# Designing a minibinder along the edge of a strand

An exposed phenylalanine sits in a loop of our target, an A9CJY8-like N-terminal domain-containing protein from Nocardioidaceae. Our 92-residue binder gathers side chains around its ring. All structures and binding effects here are computed, and none has been tested at the bench.

Target: MSIEKYPETLAVVRLGPGAEVPGWAESSSVFAILATATETTLVCAARSVPTKSRHERPFTAYRVERGTPVPEGARVLSAFDRDWVLVPGADVERAEEEWRRSGQSVEPAVPTTPGEKQK

Starting binder: GIEDELDEDGRIVVTFRKDGSIVINYKDKNGNVVRLEITDRREFRRAIRRLFRENGGRVSFLVVPVFPDPSRVRLFIFLDVTLEQFERIMFR

Folding the sequences together gives this model.
Amino acid sequence: MSIEKYPETLAVVRLGPGAEVPGWAESSSVFAILATATETTLVCAARSVPTKSRHERPFTAYRVERGTPVPEGARVLSAFDRDWVLVPGADVERAEEEWRRSGQSVEPAVPTTPGEKQK
Amino acid sequence: GIEDELDEDGRIVVTFRKDGSIVINYKDKNGNVVRLEITDRREFRRAIRRLFRENGGRVSFLVVPVFPDPSRVRLFIFLDVTLEQFERIMFR
Repeated sequence: MSIEKYPETLAVVRLGPGAEVPGWAESSSVFAILATATETTLVCAARSVPTKSRHERPFTAYRVERGTPVPEGARVLSAFDRDWVLVPGADVERAEEEWRRSGQSVEPAVPTTPGEKQK
Repeated sequence: GIEDELDEDGRIVVTFRKDGSIVINYKDKNGNVVRLEITDRREFRRAIRRLFRENGGRVSFLVVPVFPDPSRVRLFIFLDVTLEQFERIMFR
């Protein structure tokens, strides 16, 4: 079974409860919102986040099947039968090694072709 | 497809289709599977407001837009939010 790795460097942004979706987040390839009674949290491209905003960076996102071991320090968003795992950048190498040791394969979520433009 | 799936955590699933229609899937209090297909904004807003009333004013949702590009991911998760919170994010 494989773990899908997304290439974009992400941030976790904290907004107040009932916050509107900021326009600066829409260019991200991965964009998530978690809204609770006490806050609204965004996940989006780190490069898009205003420096004044309350945020944490960097993270790498992985899509995993439910039940896949979650690395220490990672954050999890659950959707259907899958989890989205956000791993702090400092932990990525260790997390991927631990997953591979447990028998998981880590594969790119989108095939990368050398020389293709990035815009 | 994803537009017909129930959430394993029991959240109400809202799927926005490319043609502008909306599908809502959930299990009601009796365990019945409910699927609503909605093509009108007024109908959607009424369905949402009814769901909030039926669930004591706070609802959990999983909202997934359907995109033609598999490299783009959009996932909106609402946990025990009020109607006002949901509308502020989902209705401009």

That phenylalanine is the target's Phe80. Nearby, binder residues 73 to 79 form a strand that pairs with the target's backbone from Ser29 to Ala35. Every replacement is in the binder, and each mutant is compared with the template, the best design so far.

## Serine 71 to glycine

Ser71, in a binder loop, only grazes the target's Ser29 and Val110. How does glycine change affinity?

It probably leaves it about unchanged, so the template stays. Gly71 grazes the same residues, suggesting that the hydroxyl contributes little.

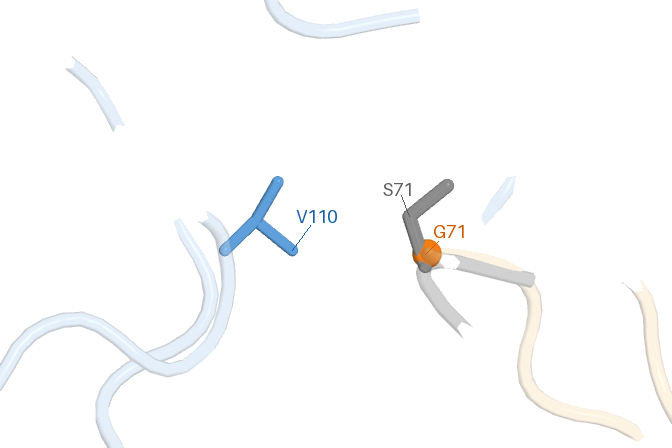
Serine 71 to glycine near target Val110, with the old side chain gray, the new one orange and target residues blue. The close-ups each come from a single predicted structure, whose polar contacts are dashed; the text counts only contacts that most of the models share.

## Leucine 79 to glutamate

Leu79 ends the pairing strand, resting on the target's Leu34 and Thr36 and bonding backbone to backbone with Ala35. How would you characterise the effect of glutamate?

Favourable: predicted binding improves, and this mutant becomes the template. Glu79 keeps the backbone bond and Leu34 contact, though not Thr36 in this model. Perhaps its methylenes pack while its charge faces water, but the contacts alone do not explain the gain.

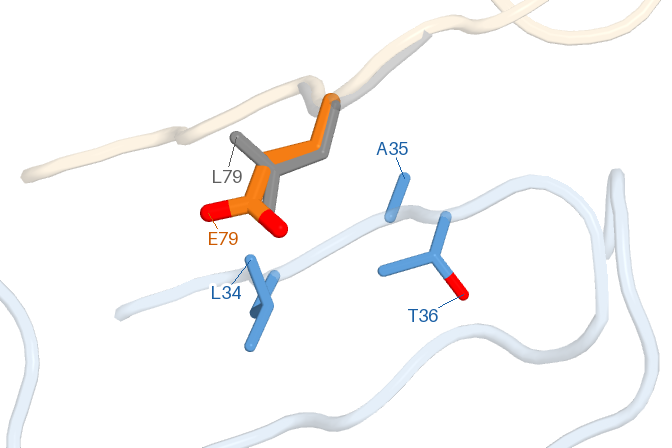
Leucine 79 to glutamate beside target Leu34, Ala35 and Thr36.

## Glutamate 5 to methionine, serine 71 to arginine, phenylalanine 76 to leucine

The binder's Glu5, in a loop, touches target Phe80, Ser71 grazes Ser29, and Phe76 covers Phe31 and Ile33. True or false: these replacements change binding very little?

False; modelled binding deteriorates. Met5 keeps Phe80 and Arg71 reaches target Pro111, but Leu76 loses Phe31, and binder Val73 loses its backbone bonds. The missing ring is a plausible cause, though not isolated.

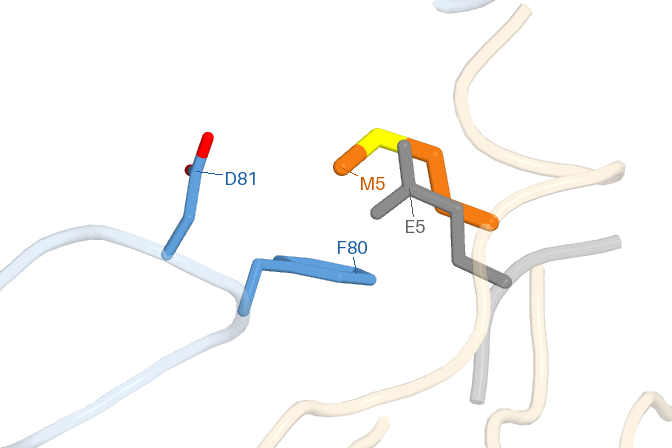
Glutamate 5 to methionine beside target Phe80 and Asp81.

## Glutamate 5 to aspartate, leucine 75 to aspartate, isoleucine 77 to valine

Glu5 leans on target Phe80, while Leu75 and Ile77, in the pairing strand, meet target Ala79 and Leu34. What happens to affinity when all three are replaced?

Predicted affinity falls sharply. Asp5 scarcely reaches Phe80, while Val77 still packs. Asp75 gains a salt bridge to target Arg63 and a hydrogen bond to Trp84, but loses its backbone bond to Phe31. Burying a carboxylate may cost more than these new partners repay.

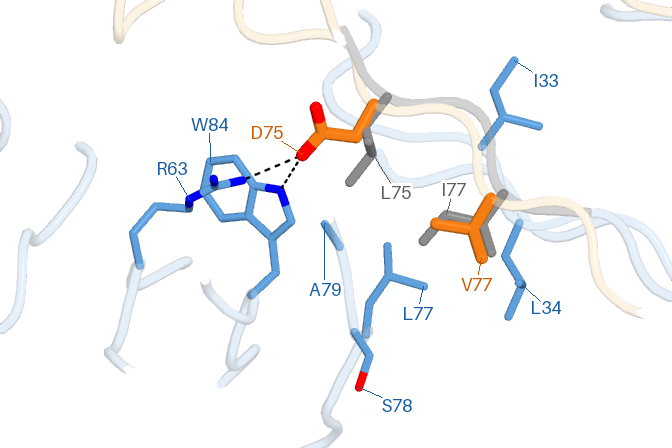
Leucine 75 to aspartate and isoleucine 77 to valine among target Leu34, Arg63, Ala79 and Trp84.

## Glutamate 8 to proline

Glu8, in a binder loop, lies against the target's Phe80 and Asp81. How would you evaluate proline here?

It has no discernible effect on computed affinity, and the template stands. Pro8 touches target Arg66 and Phe80, apparently an even trade.

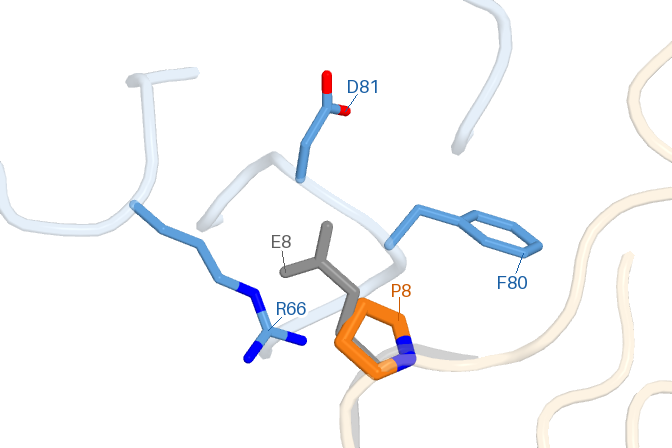
Glutamate 8 to proline beside target Arg66, Phe80 and Asp81.

## Leucine 6 to arginine, phenylalanine 78 to serine, glutamate 79 to valine

The binder's Leu6 brushes target Phe80, Phe78 covers Ala35, and Glu79 touches Leu34 and pairs with Ala35. Were the binder to carry these replacements, how would it fare?

Likely far worse than the template. The mutant cannot be placed reliably on the target, so there are no new contacts to read. Lost aromatic packing could matter, but any of the three may be responsible.

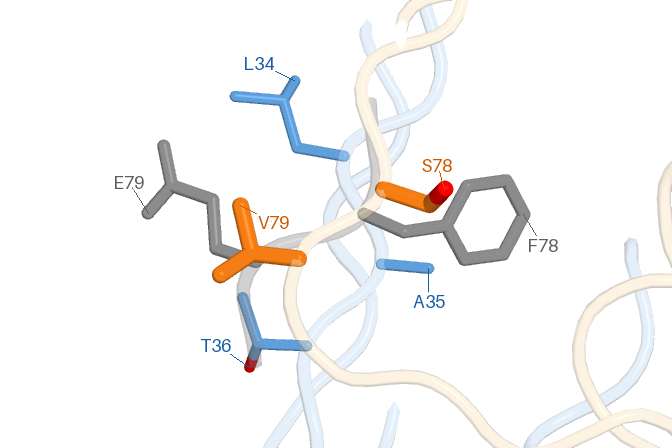
Glutamate 79 to valine and phenylalanine 78 to serine, with target Leu34, Ala35 and Thr36.

## Leucine 75 to isoleucine

Leu75 pairs with the target's Phe31 and Ile33 and rests on Ala79. How does its isomer change affinity?

Probably hardly at all, so leucine stays. Ile75 preserves the pairing and leans on target Trp84 instead. The position seems to accept either hydrophobic shape.

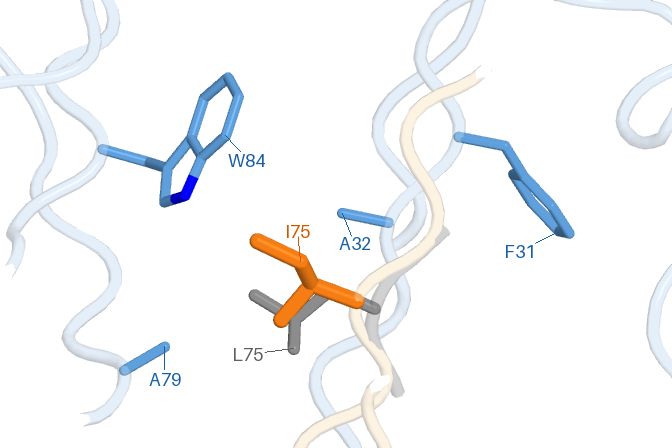
Leucine 75 to isoleucine among target Phe31, Ala32, Ala79 and Trp84.

## Valine 64 to leucine, arginine 72 to proline, isoleucine 77 to alanine

Val64, on another binder strand, touches target Phe80. Arg72, in a loop, skims target residues 26 to 29, and Ile77 meets Leu34. How would you characterise the combined effect?

Very unfavourable: predicted binding suffers badly. The binder shifts, with Leu64 still on Phe80 and Pro72 against target Tyr6 and Phe31. Ala77 keeps its backbone bonds but loses Leu34. A cavity there, or a loop strained by proline, could explain the loss.

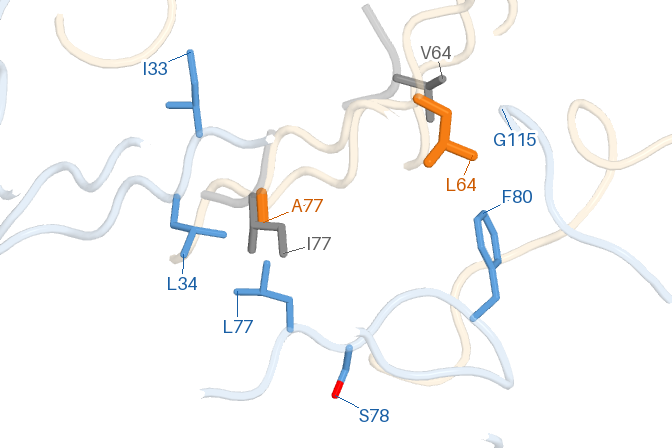
Isoleucine 77 to alanine and valine 64 to leucine near target Ile33, Leu34, Leu77 and Phe80.

## Glutamate 8 to proline, threonine 15 to valine, lysine 18 to glutamate

Glu8 touches target Phe80 and Asp81. Thr15, in the binder's first strand, and Lys18, in a loop, make no lasting target contact. True or false: these replacements change binding very little?

False; modelled binding improves, and all three enter the template. Pro8 again meets Arg66 and Phe80. Binder Asp7 now forms a salt bridge with target Arg66, and binder Ile2 reaches target Thr113 and Glu116. Since proline alone is neutral, the other replacements presumably contribute indirectly, perhaps through the fold or overall charge.

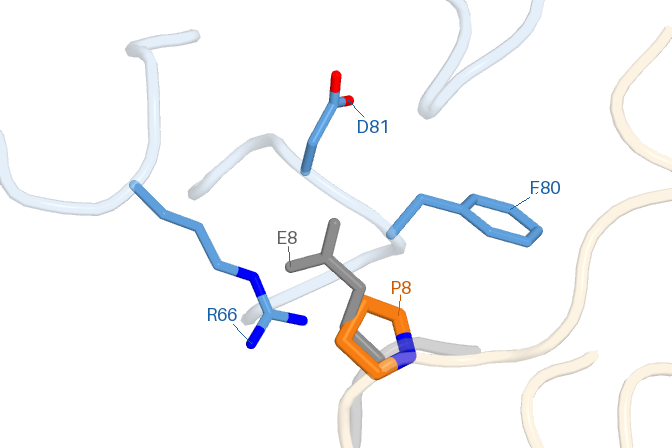
Glutamate 8 to proline with target Arg66, Phe80 and Asp81.

## Phenylalanine 76 to isoleucine

Phe76 spans the target's Phe31 and Ile33. What happens to affinity when isoleucine takes its place?

Predicted affinity falls. Ile76 retains only Ile33, and binder Ile2 and Val64 lose touch with the target's C-terminal tail. As with leucine, a greasy side chain seems insufficient without the ring's reach to Phe31.

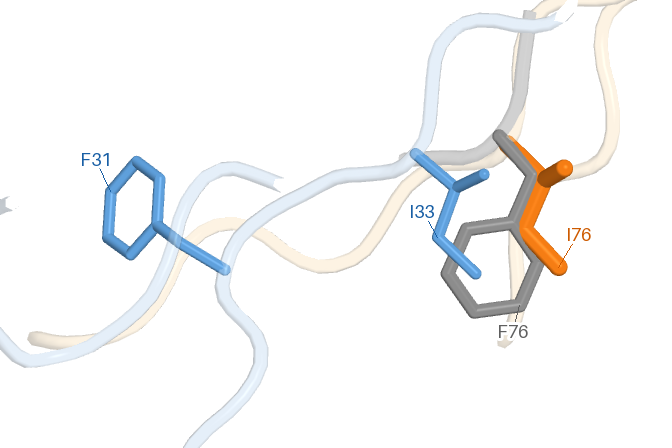
Phenylalanine 76 to isoleucine beside target Phe31 and Ile33.

## Glutamate 5 to methionine, serine 71 to glycine, phenylalanine 76 to isoleucine

The binder's Glu5 touches target Phe80, Ser71 skims Ser29 and Pro111, and Phe76 covers Phe31 and Ile33. How would you evaluate this combination?

Computed affinity decreases. Met5 holds Phe80 and Gly71 grazes target Tyr6, but Ile76 misses Phe31. That replacement is harmful alone and probably accounts for the decline.

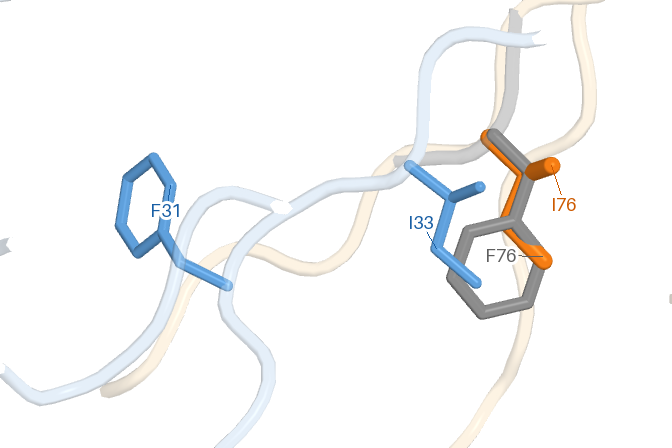
Phenylalanine 76 to isoleucine with target Phe31 and Ile33.

## Glutamate 5 to methionine

Glu5 lies against target Phe80. Were the binder to carry methionine here, with no other replacement, how would it fare?

Likely on par with the template, which we keep. Met5 touches the same ring, so a long side chain seems to serve with or without charge.

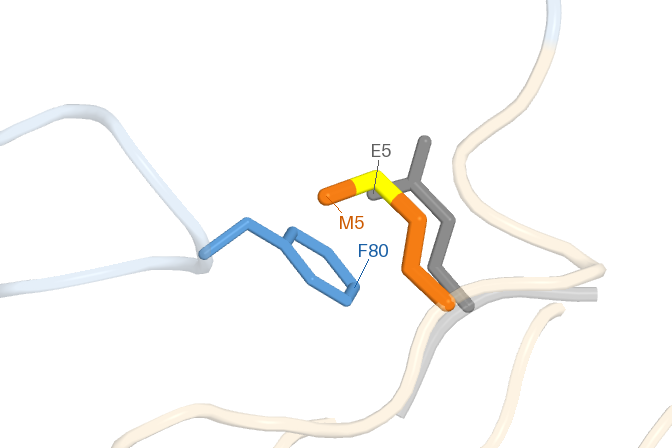
Glutamate 5 to methionine beside target Phe80.

## Leucine 6 to isoleucine, valine 33 to proline, phenylalanine 76 to isoleucine

Leu6 brushes target Phe80, the binder's Val33 sits in a strand without steady target contact, and Phe76 covers target Phe31 and Ile33. How do these replacements change affinity?

They probably lower it. Ile6 and Pro33 add no contacts, and Ile76 loses Phe31, although binder Arg74 gains a salt bridge to the target's Glu8. Losing the ring may suffice, and proline could also disturb its strand.

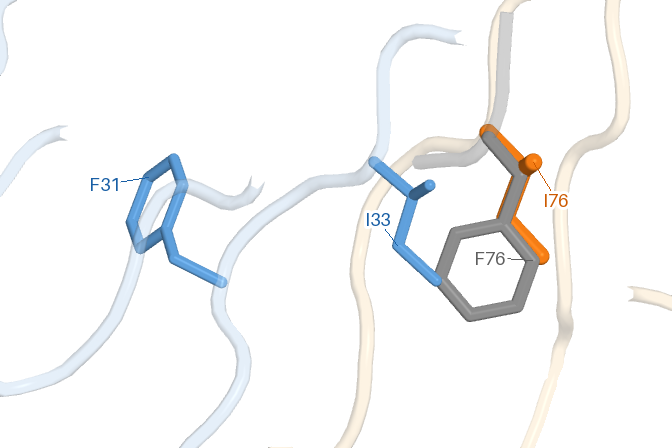
Phenylalanine 76 to isoleucine near target Phe31 and Ile33.

## Arginine 11 to glutamine

Arg11, in a binder loop, hydrogen-bonds to the backbone of target Ser78, but sits near the target's like-charged Arg66. How would you characterise the effect of glutamine?

Unfavourable: binding is expected to suffer. Gln11 makes no lasting contact, and the bridge from binder Asp7 to Arg66 disappears. The hydrogen bond apparently matters more than relief from repulsion.

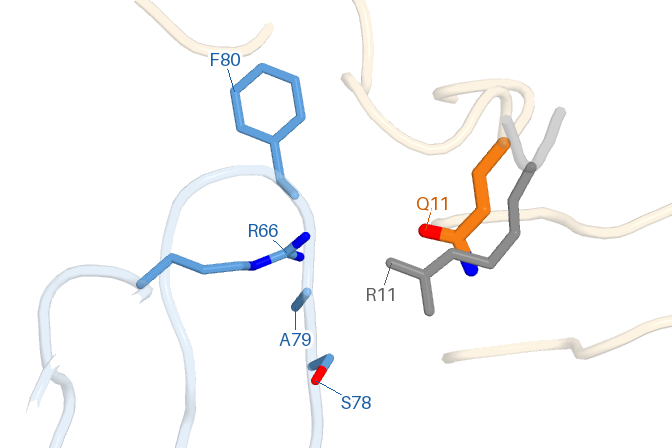
Arginine 11 to glutamine near target Arg66, Ser78, Ala79 and Phe80.

## Proline 70 to phenylalanine

Pro70, in the loop before the pairing strand, rests on target Pro111. True or false: phenylalanine changes binding very little?

False; predicted binding deteriorates greatly. Phe70 finds no steady partner, and binder Ile2 and Val64 lose the target's tail. Proline's compact, rigid ring may hold this loop in a shape that fits.

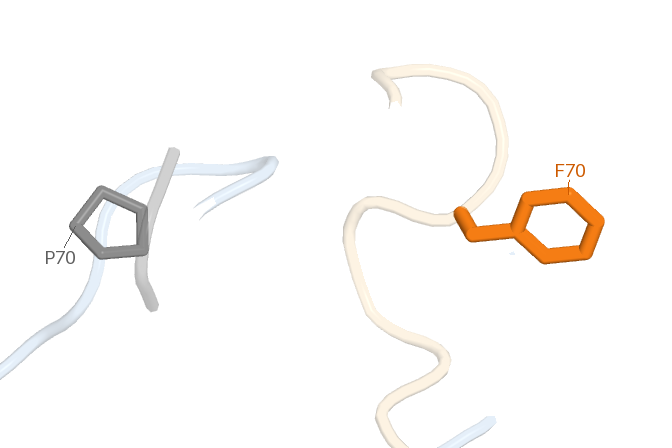
Proline 70 to phenylalanine, with the old binder laid onto the new pose and no target residue near enough to draw.

## Glutamate 5 to methionine, phenylalanine 76 to isoleucine, phenylalanine 91 to methionine

The binder's Glu5 meets target Phe80, Phe76 covers Phe31 and Ile33, and Phe91, near the binder's end, has no steady target contact. What happens to affinity when all three are replaced?

Modelled affinity falls. Met5 keeps Phe80, Met91 adds no contact, and Ile76 gives up Phe31, again the likeliest cause.

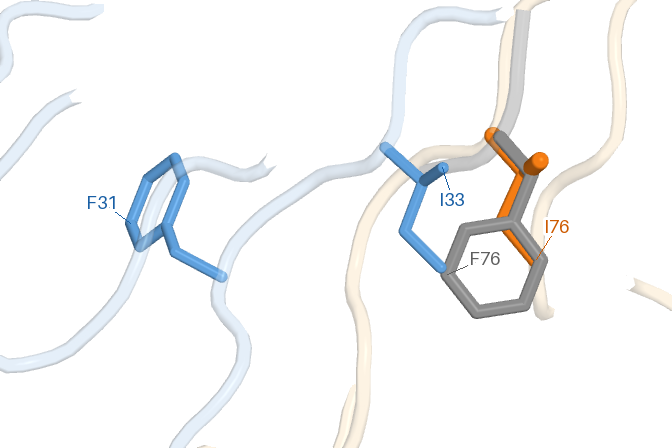
Phenylalanine 76 to isoleucine alongside target Phe31 and Ile33.

## What the target wants

The best design carries glutamate 8 to proline, threonine 15 to valine, lysine 18 to glutamate and leucine 79 to glutamate. It is predicted to bind far better than the start, with a confidently modelled interface.

Final binder: GIEDELDPDGRIVVVFREDGSIVINYKDKNGNVVRLEITDRREFRRAIRRLFRENGGRVSFLVVPVFPDPSRVRLFIFEDVTLEQFERIMFR

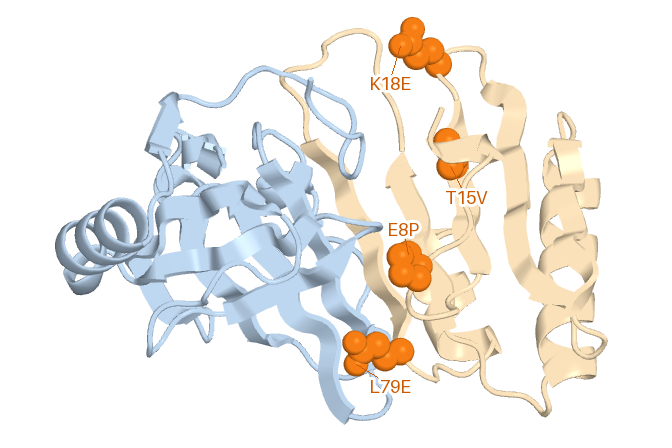
The final complex, with the target pale blue, the binder pale orange and side chains that differ from the start as orange spheres.

The predictions favour a binder strand paired to the target through positions 73, 75, 77 and 79. It carries leucine or isoleucine at 75, phenylalanine at 76 to reach target Phe31, and glutamate rather than leucine at 79. Bulky hydrophobic residues at 77 and 78 look prudent, as does avoiding charge at 75, though that evidence comes from combined replacements.

Around target Phe80, the favoured design places binder Ile2, Pro8, Val13, Leu62 and Val64, with glutamate or methionine at 5, while Asp7 and Asp9 engage target Arg66. The predictions argue against trading the binder's Phe76 for an aliphatic residue, giving up Arg11's bond to target Ser78, or putting a bulky aromatic in place of Pro70.